# Substitutions in an antibody Fv modelled against ribosomal protein bS6

The binder covered a largely hydrophobic β-sheet face, with adjoining loops and part of a helix, on small ribosomal subunit protein bS6 from the Patescibacteria group. All structures and binding effects described here were predicted by computation, and none was measured.

Target sequence: MKENKIKYQIVVVLDPKVEKKEVFIDKIGDFIDGMGAKVAKKENLGTKELAYEIKENNKADFWILNVESEKNLKFNDFNVFLNREVNVIRYLILK

Starting Fv sequences: VH: QVQLVQSGAEVKKPGASVKVSCKAFGYRFILYGIHWVRQAPGQGLEWVGWINLILDRTKYAQKFQGRVTMTRDTSISTAYMELSRLRSDDTAVYYCAREESHGDNPWLDVWGQGTMVTVSS VL: DIQMTQSPSSVSASVGDRVTIACRASQDIDDYLNWYQQRPGKAPQLLIYAADNLQSGVPSRFSGSGSGTDFTLTINSLQPEDFATYYCQQTDSDTSTFGGGTKLEIK

Here is the predicted structure of the unmutated complex.
Amino acid sequence: MKENKIKYQIVVVLDPKVEKKEVFIDKIGDFIDGMGAKVAKKENLGTKELAYEIKENNKADFWILNVESEKNLKFNDFNVFLNREVNVIRYLILK
Amino acid sequence: QVQLVQSGAEVKKPGASVKVSCKAFGYRFILYGIHWVRQAPGQGLEWVGWINLILDRTKYAQKFQGRVTMTRDTSISTAYMELSRLRSDDTAVYYCAREESHGDNPWLDVWGQGTMVTVSS
Amino acid sequence: DIQMTQSPSSVSASVGDRVTIACRASQDIDDYLNWYQQRPGKAPQLLIYAADNLQSGVPSRFSGSGSGTDFTLTINSLQPEDFATYYCQQTDSDTSTFGGGTKLEIK
Repeated sequence: MKENKIKYQIVVVLDPKVEKKEVFIDKIGDFIDGMGAKVAKKENLGTKELAYEIKENNKADFWILNVESEKNLKFNDFNVFLNREVNVIRYLILK
Repeated sequence: QVQLVQSGAEVKKPGASVKVSCKAFGYRFILYGIHWVRQAPGQGLEWVGWINLILDRTKYAQKFQGRVTMTRDTSISTAYMELSRLRSDDTAVYYCAREESHGDNPWLDVWGQGTMVTVSS
Repeated sequence: DIQMTQSPSSVSASVGDRVTIACRASQDIDDYLNWYQQRPGKAPQLLIYAADNLQSGVPSRFSGSGSGTDFTLTINSLQPEDFATYYCQQTDSDTSTFGGGTKLEIK
């Protein structure tokens, strides 16, 4: 095996009230494709509690996108894209 | 009020283990990673490792690999660092710190008060 | 591992002075560099993240600059409460490292 792909895990945390969550995740995947990368796998971790002491909005729906790229990605435009999404509570990019 | 509160000071003998706790208040605990950083008396900061609370994924500095375990209990918003086979040069203040990030660029925006661990024969 | 070299190891200055502290990485770390202040007996506090972004609540006399391998923390108009040790941290690698620290002493 001579291929050195760079792997990222992108965790997306959604408002549990979002309708058609899969459509939202696919939209994110399409953006990643446009960056010249490939979404190798999408995983739904389901709805989880955020912290036991939080009184409001204490649940969220968790997704992992496993991303492969031939090159290091620049996330500047991706960050702008996700920061405009009201239904995205938080996202994490892990290398 | 965002806060990390650590367990109290520990005195241990060489060869023992220590487990330090870090309890989070005032924020959505699972959404932020936790780093552990230590400081020997009169010395600088030394990164020990990190845990991602969503994935339960860890990374450790090479010198601690095999001796450190980082865990979390989301039901009580608490992270833990356990260091085994203690040596006298493990004497340090151990800090937990919350990972904030922008994209893939992290920083440590909230720190616990530190836990003194003293290893003496 | 990415080595982070801070200079000077200590500096003495007077209230009102402009002080610069340098941090050099052993390889290109882009802007993945943070600055922390640690007052005696206290936990570290974040000052600057991503090389040049001032953390909320940090006085505007603090600033950061640099990218790649060479970074600078600047304190304009030094105040008595700035007596502390300052650390840089790289986060380009998934195993982070800190510089050795710079102790700022106020005369």

Residues were numbered sequentially along each chain, not by an antibody scheme. Each design was built on and compared with the reference, the best design up to that point.

1. Heavy-chain serine 101 to glutamine with light-chain aspartate 94 to glutamate: predicted binding stayed about level. The longer Gln101 lay against target Leu92 and hydrogen-bonded to the backbone of target Ile93, while Glu94 gave up a marginal contact with target Lys95. The new contacts brought no net benefit, and the starting design remained the reference.

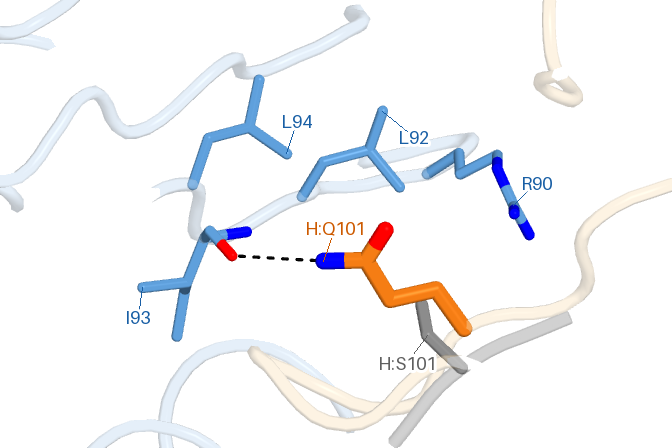
Heavy-chain serine 101 (gray) to glutamine (orange), with target Arg90, Leu92, Ile93 and Leu94 (blue). Here and below, any dashes link polar atoms that lie close in one sampled model; the text follows the consensus of the predictions, so the two can differ.

2. Heavy-chain tyrosine 27 to valine and aspartate 104 to valine, placed in the reference, shifted predicted binding very unfavorably. Tyr27 had grazed target Ala51 and Ile54, and Asp104 had rested against target Phe75 and Ile93. The design could not be positioned reliably, and neither substitution could be singled out.

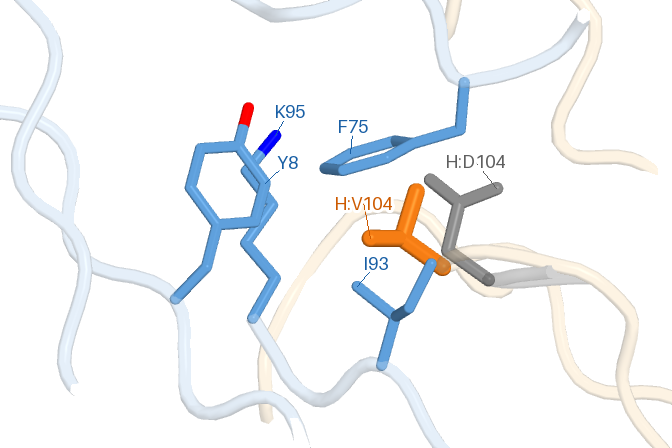
Heavy-chain aspartate 104 to valine, with target Tyr8, Phe75, Ile93 and Lys95.

3. With heavy-chain phenylalanine 29 to arginine, the modelled binder appeared to bind far less tightly. Phe29 had made a backbone hydrogen bond with target Leu50, whereas the new design had no dependable binding arrangement. The ring may have supported the shape of its loop, CDR-H1.

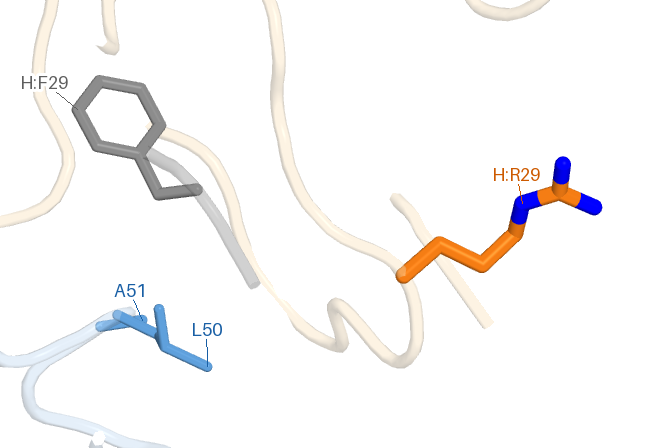
Heavy-chain phenylalanine 29 to arginine, overlaid on the reference pose, with target Leu50 and Ala51.

4. When heavy-chain phenylalanine 29 was changed to valine, binding was expected to be poorer. Both position 29 and heavy-chain Ile30 lost their backbone bonds to target Leu50, and heavy-chain Lys23 lost its bond to target Tyr52. A smaller hydrophobic side chain apparently could not replace the ring.

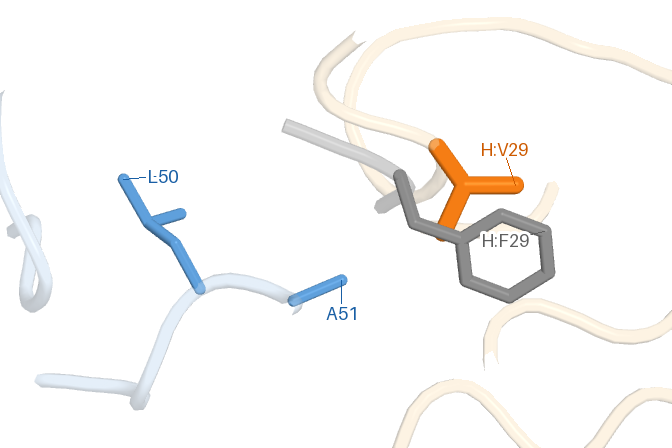
Heavy-chain phenylalanine 29 to valine, with target Leu50 and Ala51.

5. Binding was computed for heavy-chain leucine 31 to tyrosine, and the result was a loss relative to the reference. Leucine had nestled among target Val13, Leu50, Phe62 and Arg90. Tyrosine exchanged Phe62 for target Ile89, and heavy-chain Phe29 and Ile30 lost their backbone bonds to target Leu50, suggesting that its bulk displaced the loop.

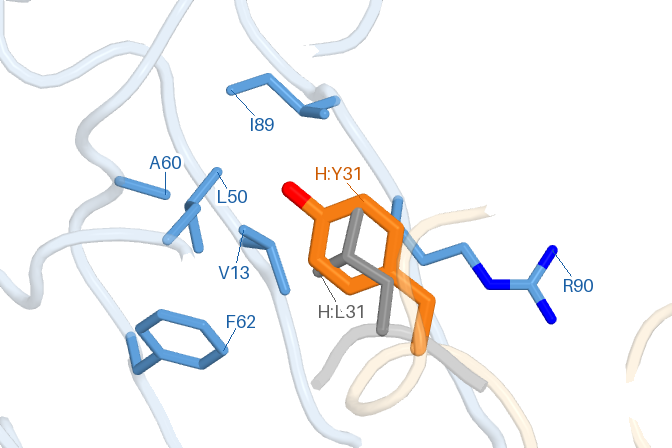
Heavy-chain leucine 31 to tyrosine, with target Val13, Leu50, Phe62, Ile89 and Arg90.

6. Heavy-chain histidine 102 to tyrosine: predicted binding went up. Both rings lay against target Asn79, and heavy-chain Asp104 lost contact with target Phe75, so the contacts did not explain the gain. The larger ring may have covered the helix surface better. This design became the reference.

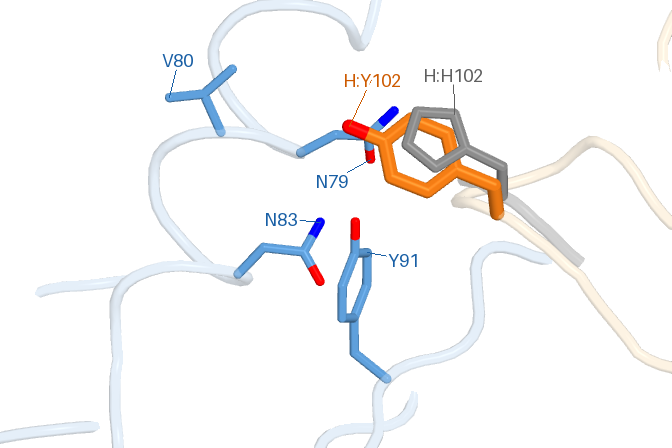
Heavy-chain histidine 102 to tyrosine, with target Asn79, Val80, Asn83 and Tyr91.

7. Heavy-chain leucine 55 to phenylalanine and serine 101 to aspartate, introduced together, shifted predicted binding sharply downward. Leu55 had fitted against target Val11, Ile64 and Leu94, and Ser101 had skimmed target Arg90 and Leu92. No reliable complex emerged. Crowding by the ring or burial of the new charge could have been responsible.

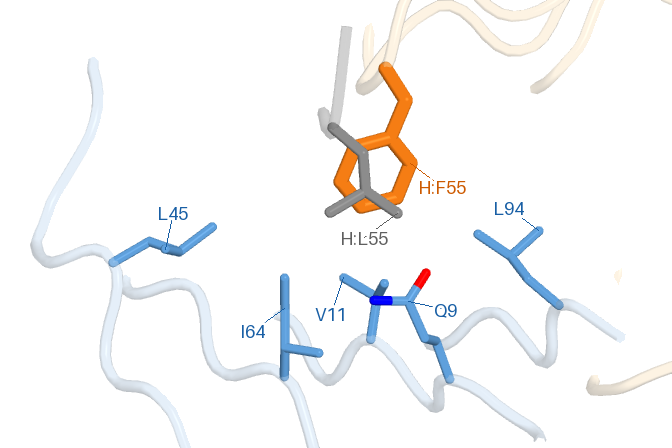
Heavy-chain leucine 55 to phenylalanine, with target Val11, Ile64 and Leu94.

8. With heavy-chain tyrosine 32 to glutamate and isoleucine 54 to tyrosine, the binder was predicted to hold less tightly. Glu32 replaced packing against target Arg90 with a salt bridge, and Tyr54 kept target Phe62 but exchanged target Val11 for Lys48. The binder shifted and lost backbone bonds to target Leu50, which may have outweighed the new contacts.

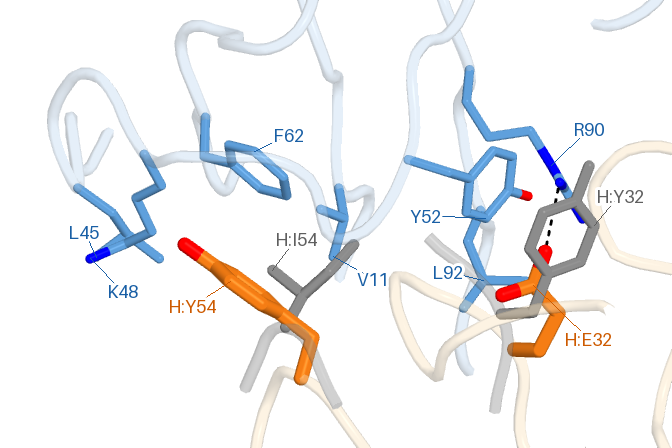
Heavy-chain isoleucine 54 to tyrosine and tyrosine 32 to glutamate, with target Val11, Lys48, Phe62 and Arg90.

9. When heavy-chain arginine 28 was changed to glutamate, binding was expected to be better. Arginine had leaned on target Leu50 alone. Glutamate also reached target Ala51 and Ile54 and hydrogen-bonded to the backbone of target Ala51 and Tyr52, while heavy-chain Gly26 gained a bond to that tyrosine. This new hold on the target loop plausibly outweighed the backbone bonds lost by heavy-chain Phe29 and Ile30. The design became the reference.

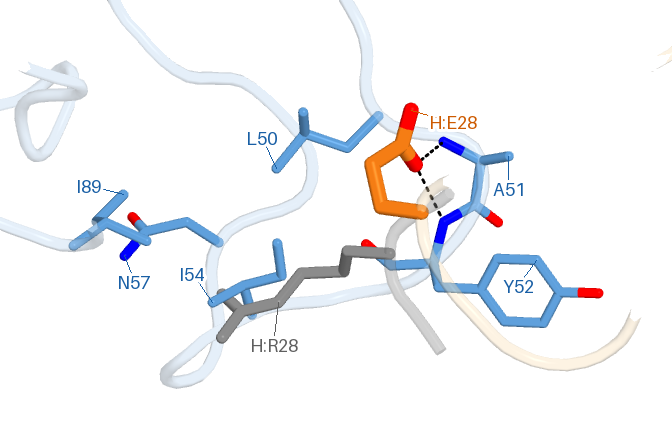
Heavy-chain arginine 28 to glutamate, with target Leu50, Ala51, Tyr52 and Ile54.

10. Binding was modelled for heavy-chain glutamate 28 to isoleucine, and it fell below the reference. Isoleucine touched target Leu50, Tyr52 and Ile54 but lacked glutamate's hydrogen bonds, and light-chain Asp92 lost a backbone bond to target Lys95. Hydrophobic contact alone seemed insufficient compensation.

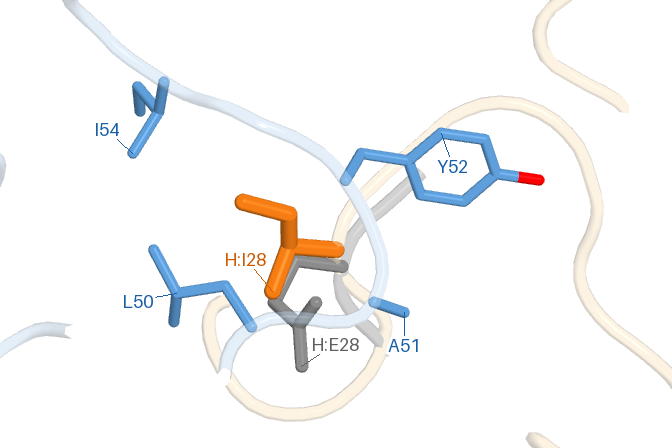
Heavy-chain glutamate 28 to isoleucine, with target Leu50, Ala51, Tyr52 and Ile54.

11. Heavy-chain tyrosine 27 to aspartate: predicted binding went down. Either residue only brushed target Tyr52, although light-chain Asp92 again lost its bond to target Lys95. With so little direct contact, the tyrosine may have served mainly to organize CDR-H1.

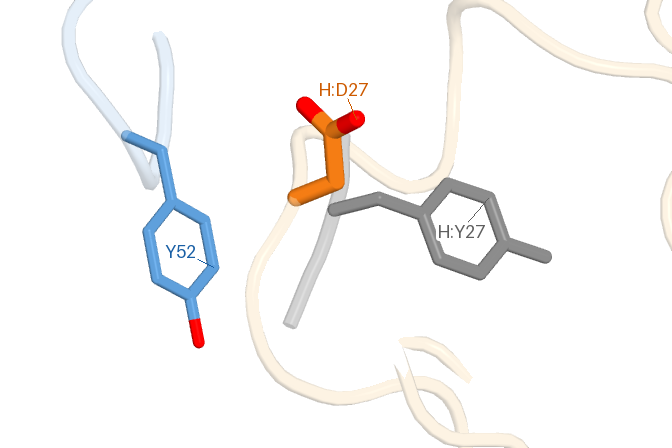
Heavy-chain tyrosine 27 to aspartate, with target Tyr52.

12. Heavy-chain glutamate 28 to proline and asparagine 105 to lysine, placed in the reference, shifted predicted binding favorably. Pro28 retained only the contact with target Ile54, but heavy-chain Leu31 gained packing against target Leu50 and Ile54. Proline may have stiffened the loop enough to offset the lost hydrogen bonds. Position 105 made no lasting contact before or after, yet its contribution could not be separated. Both substitutions were carried forward.

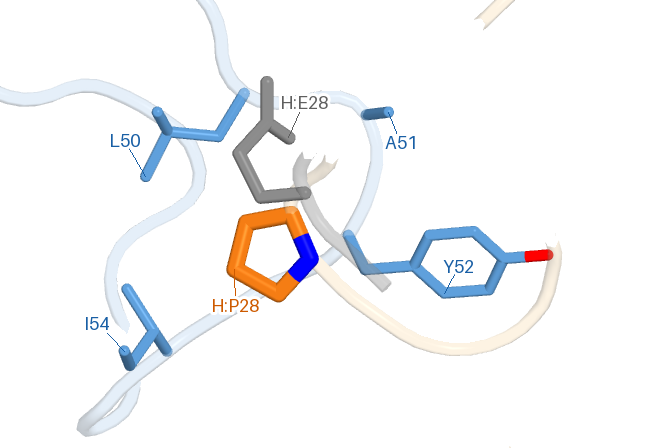
Heavy-chain glutamate 28 to proline, with target Leu50, Ala51, Tyr52 and Ile54.

13. With heavy-chain tyrosine 102 returned to histidine, the modelled binder appeared to bind less tightly. Contact with target Asn79 persisted, so the cause was again unclear, but the preference for tyrosine held in a second background.

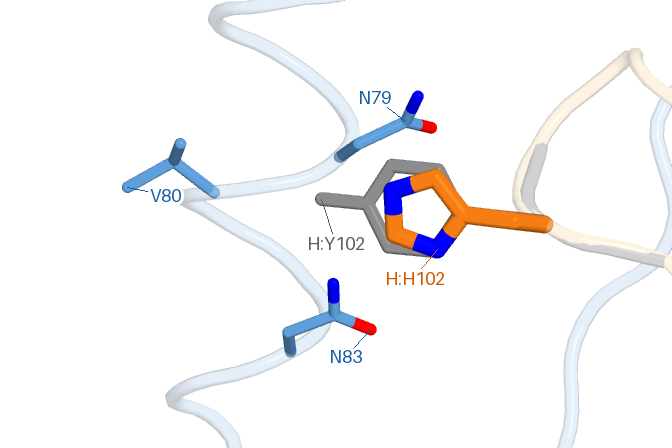
Heavy-chain tyrosine 102 to histidine, with target Asn79, Val80 and Asn83.

14. When heavy-chain tyrosine 27 was changed to asparagine, binding was expected to be much poorer. The faint contact with target Tyr52 remained, and heavy-chain Pro28 gained packing there, so the contacts did not account for the loss. Because asparagine is neutral, the result pointed toward removal of the ring more than charge.

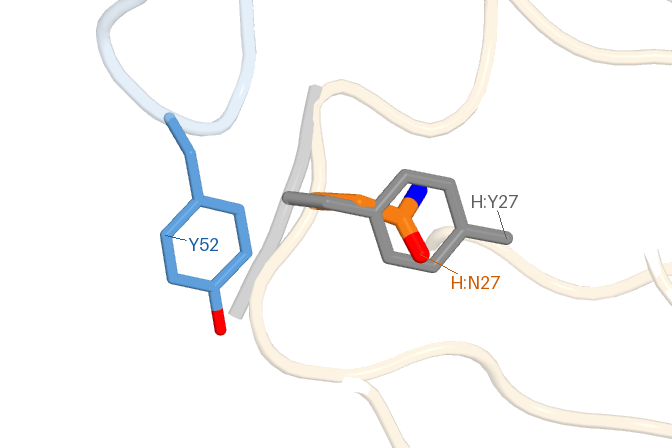
Heavy-chain tyrosine 27 to asparagine, with target Tyr52.

15. Binding was computed for heavy-chain leucine 31 to glutamine with glycine 103 to isoleucine, and the result was a large loss. Leu31 had occupied a mostly hydrophobic patch, and Gly103 had lain close to target Asn79, Tyr91 and Ile93. The design's placement was uncertain. A polar amide in that patch or added bulk in CDR-H3 could each have been disruptive.

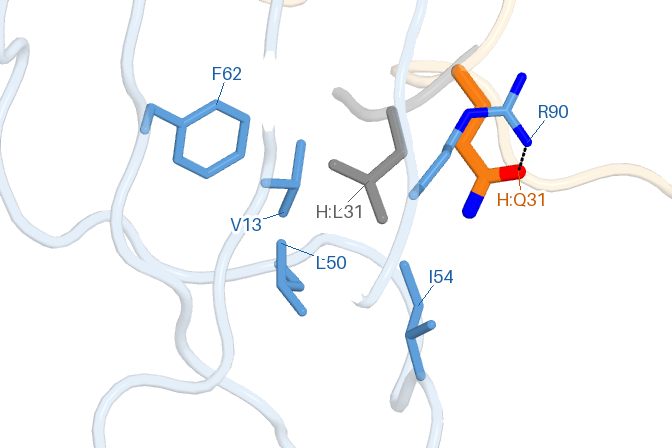
Heavy-chain leucine 31 to glutamine, with target Val13, Leu50, Ile54, Phe62 and Arg90.

16. Heavy-chain asparagine 52 to histidine: predicted binding dropped. Both side chains rested on target Leu94, and no change in contacts explained the difference.

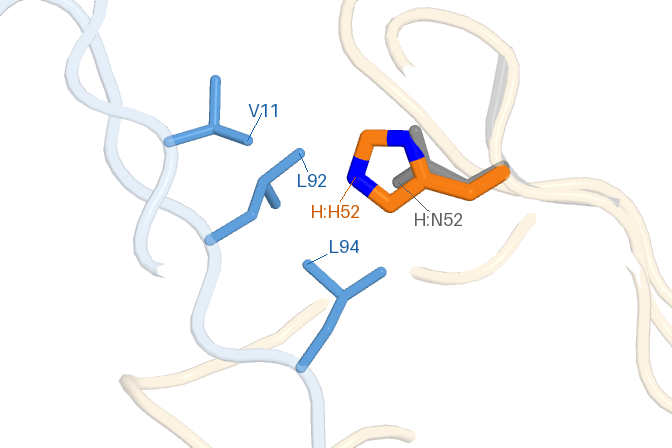
Heavy-chain asparagine 52 to histidine, with target Val11, Leu92 and Leu94.

17. Heavy-chain phenylalanine 29 to serine and aspartate 104 to arginine, added to the reference, shifted predicted binding very unfavorably. Arg104 left target Phe75 and brought its positive charge close to target Lys95, and light-chain Asp30 lost its salt bridge with target Lys74. Repulsion was a plausible contributor. Neither residue at position 29 held a steady target contact, but serine may also have loosened CDR-H1.

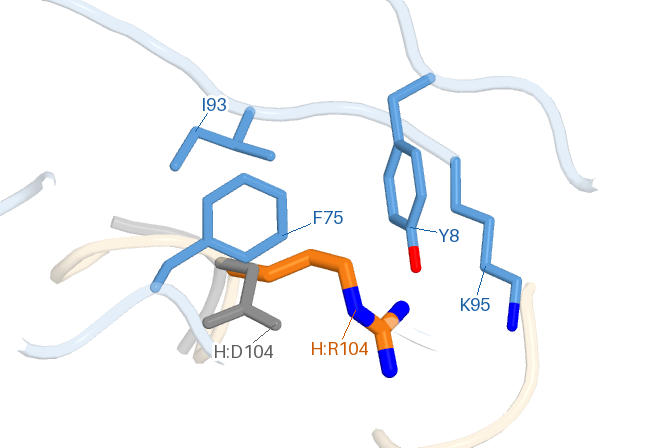
Heavy-chain aspartate 104 to arginine, with target Tyr8, Phe75, Ile93 and Lys95.

18. With heavy-chain glutamate 100 to glycine and tyrosine 102 to histidine, the binder was predicted to bind less tightly. Glycine removed the salt bridge to target Arg90, and His102 only grazed target Asn79 and Asn83. Histidine alone had already been unfavorable, so the value of the salt bridge remained unresolved.

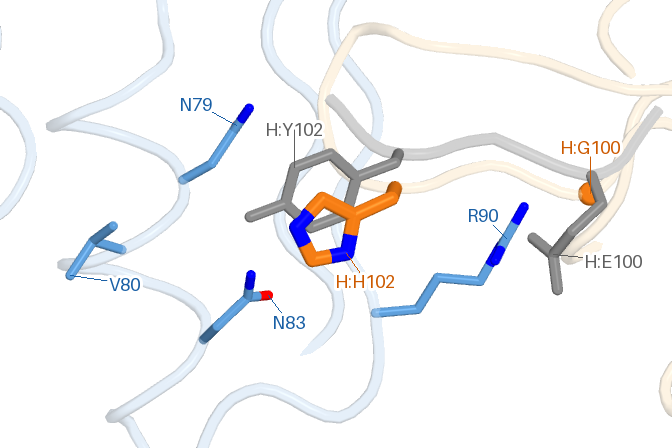
Heavy-chain tyrosine 102 to histidine and glutamate 100 to glycine, with target Asn79, Val80, Asn83 and Arg90.

Design 12 was the best overall, carrying heavy-chain Pro28, Tyr102 and Lys105. It was predicted to bind far better than the starting design, and its interface was modelled with confidence.

Final sequences: VH: QVQLVQSGAEVKKPGASVKVSCKAFGYPFILYGIHWVRQAPGQGLEWVGWINLILDRTKYAQKFQGRVTMTRDTSISTAYMELSRLRSDDTAVYYCAREESYGDKPWLDVWGQGTMVTVSS VL: DIQMTQSPSSVSASVGDRVTIACRASQDIDDYLNWYQQRPGKAPQLLIYAADNLQSGVPSRFSGSGSGTDFTLTINSLQPEDFATYYCQQTDSDTSTFGGGTKLEIK

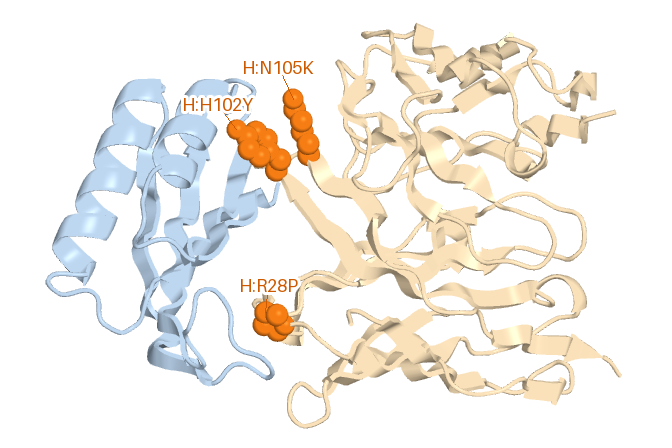
The final complex, with the target pale blue, the binder pale orange and side chains that differ from the start as orange spheres.

The predictions favored a binder that covered the sheet with aliphatic heavy-chain side chains: Leu31 against target Val13, Leu50, Ile54 and Phe62, and heavy-chain Ile54 and Leu55 around target Val11. Heavy-chain Trp50 and Asn52 covered target Leu94, while heavy-chain Glu100 and light-chain Asp30 paired with target Arg90 and Lys74, respectively. Elsewhere in the heavy chain, the predictions preferred tyrosine at 102, beside the target helix, and aromatic rings at 27 and 29, probably for loop support. At 28 they preferred glutamate to arginine or isoleucine, and proline accompanied by Lys105 most of all.

They disfavored removing either of those CDR-H1 rings, tyrosine at heavy-chain 31, and histidine at 52 or 102. On the weaker evidence of paired substitutions, they also argued against glutamine at heavy-chain 31, aromatic bulk at 54 or 55, a large residue at 103, and replacing Asp104, particularly with a positive charge near target Lys95.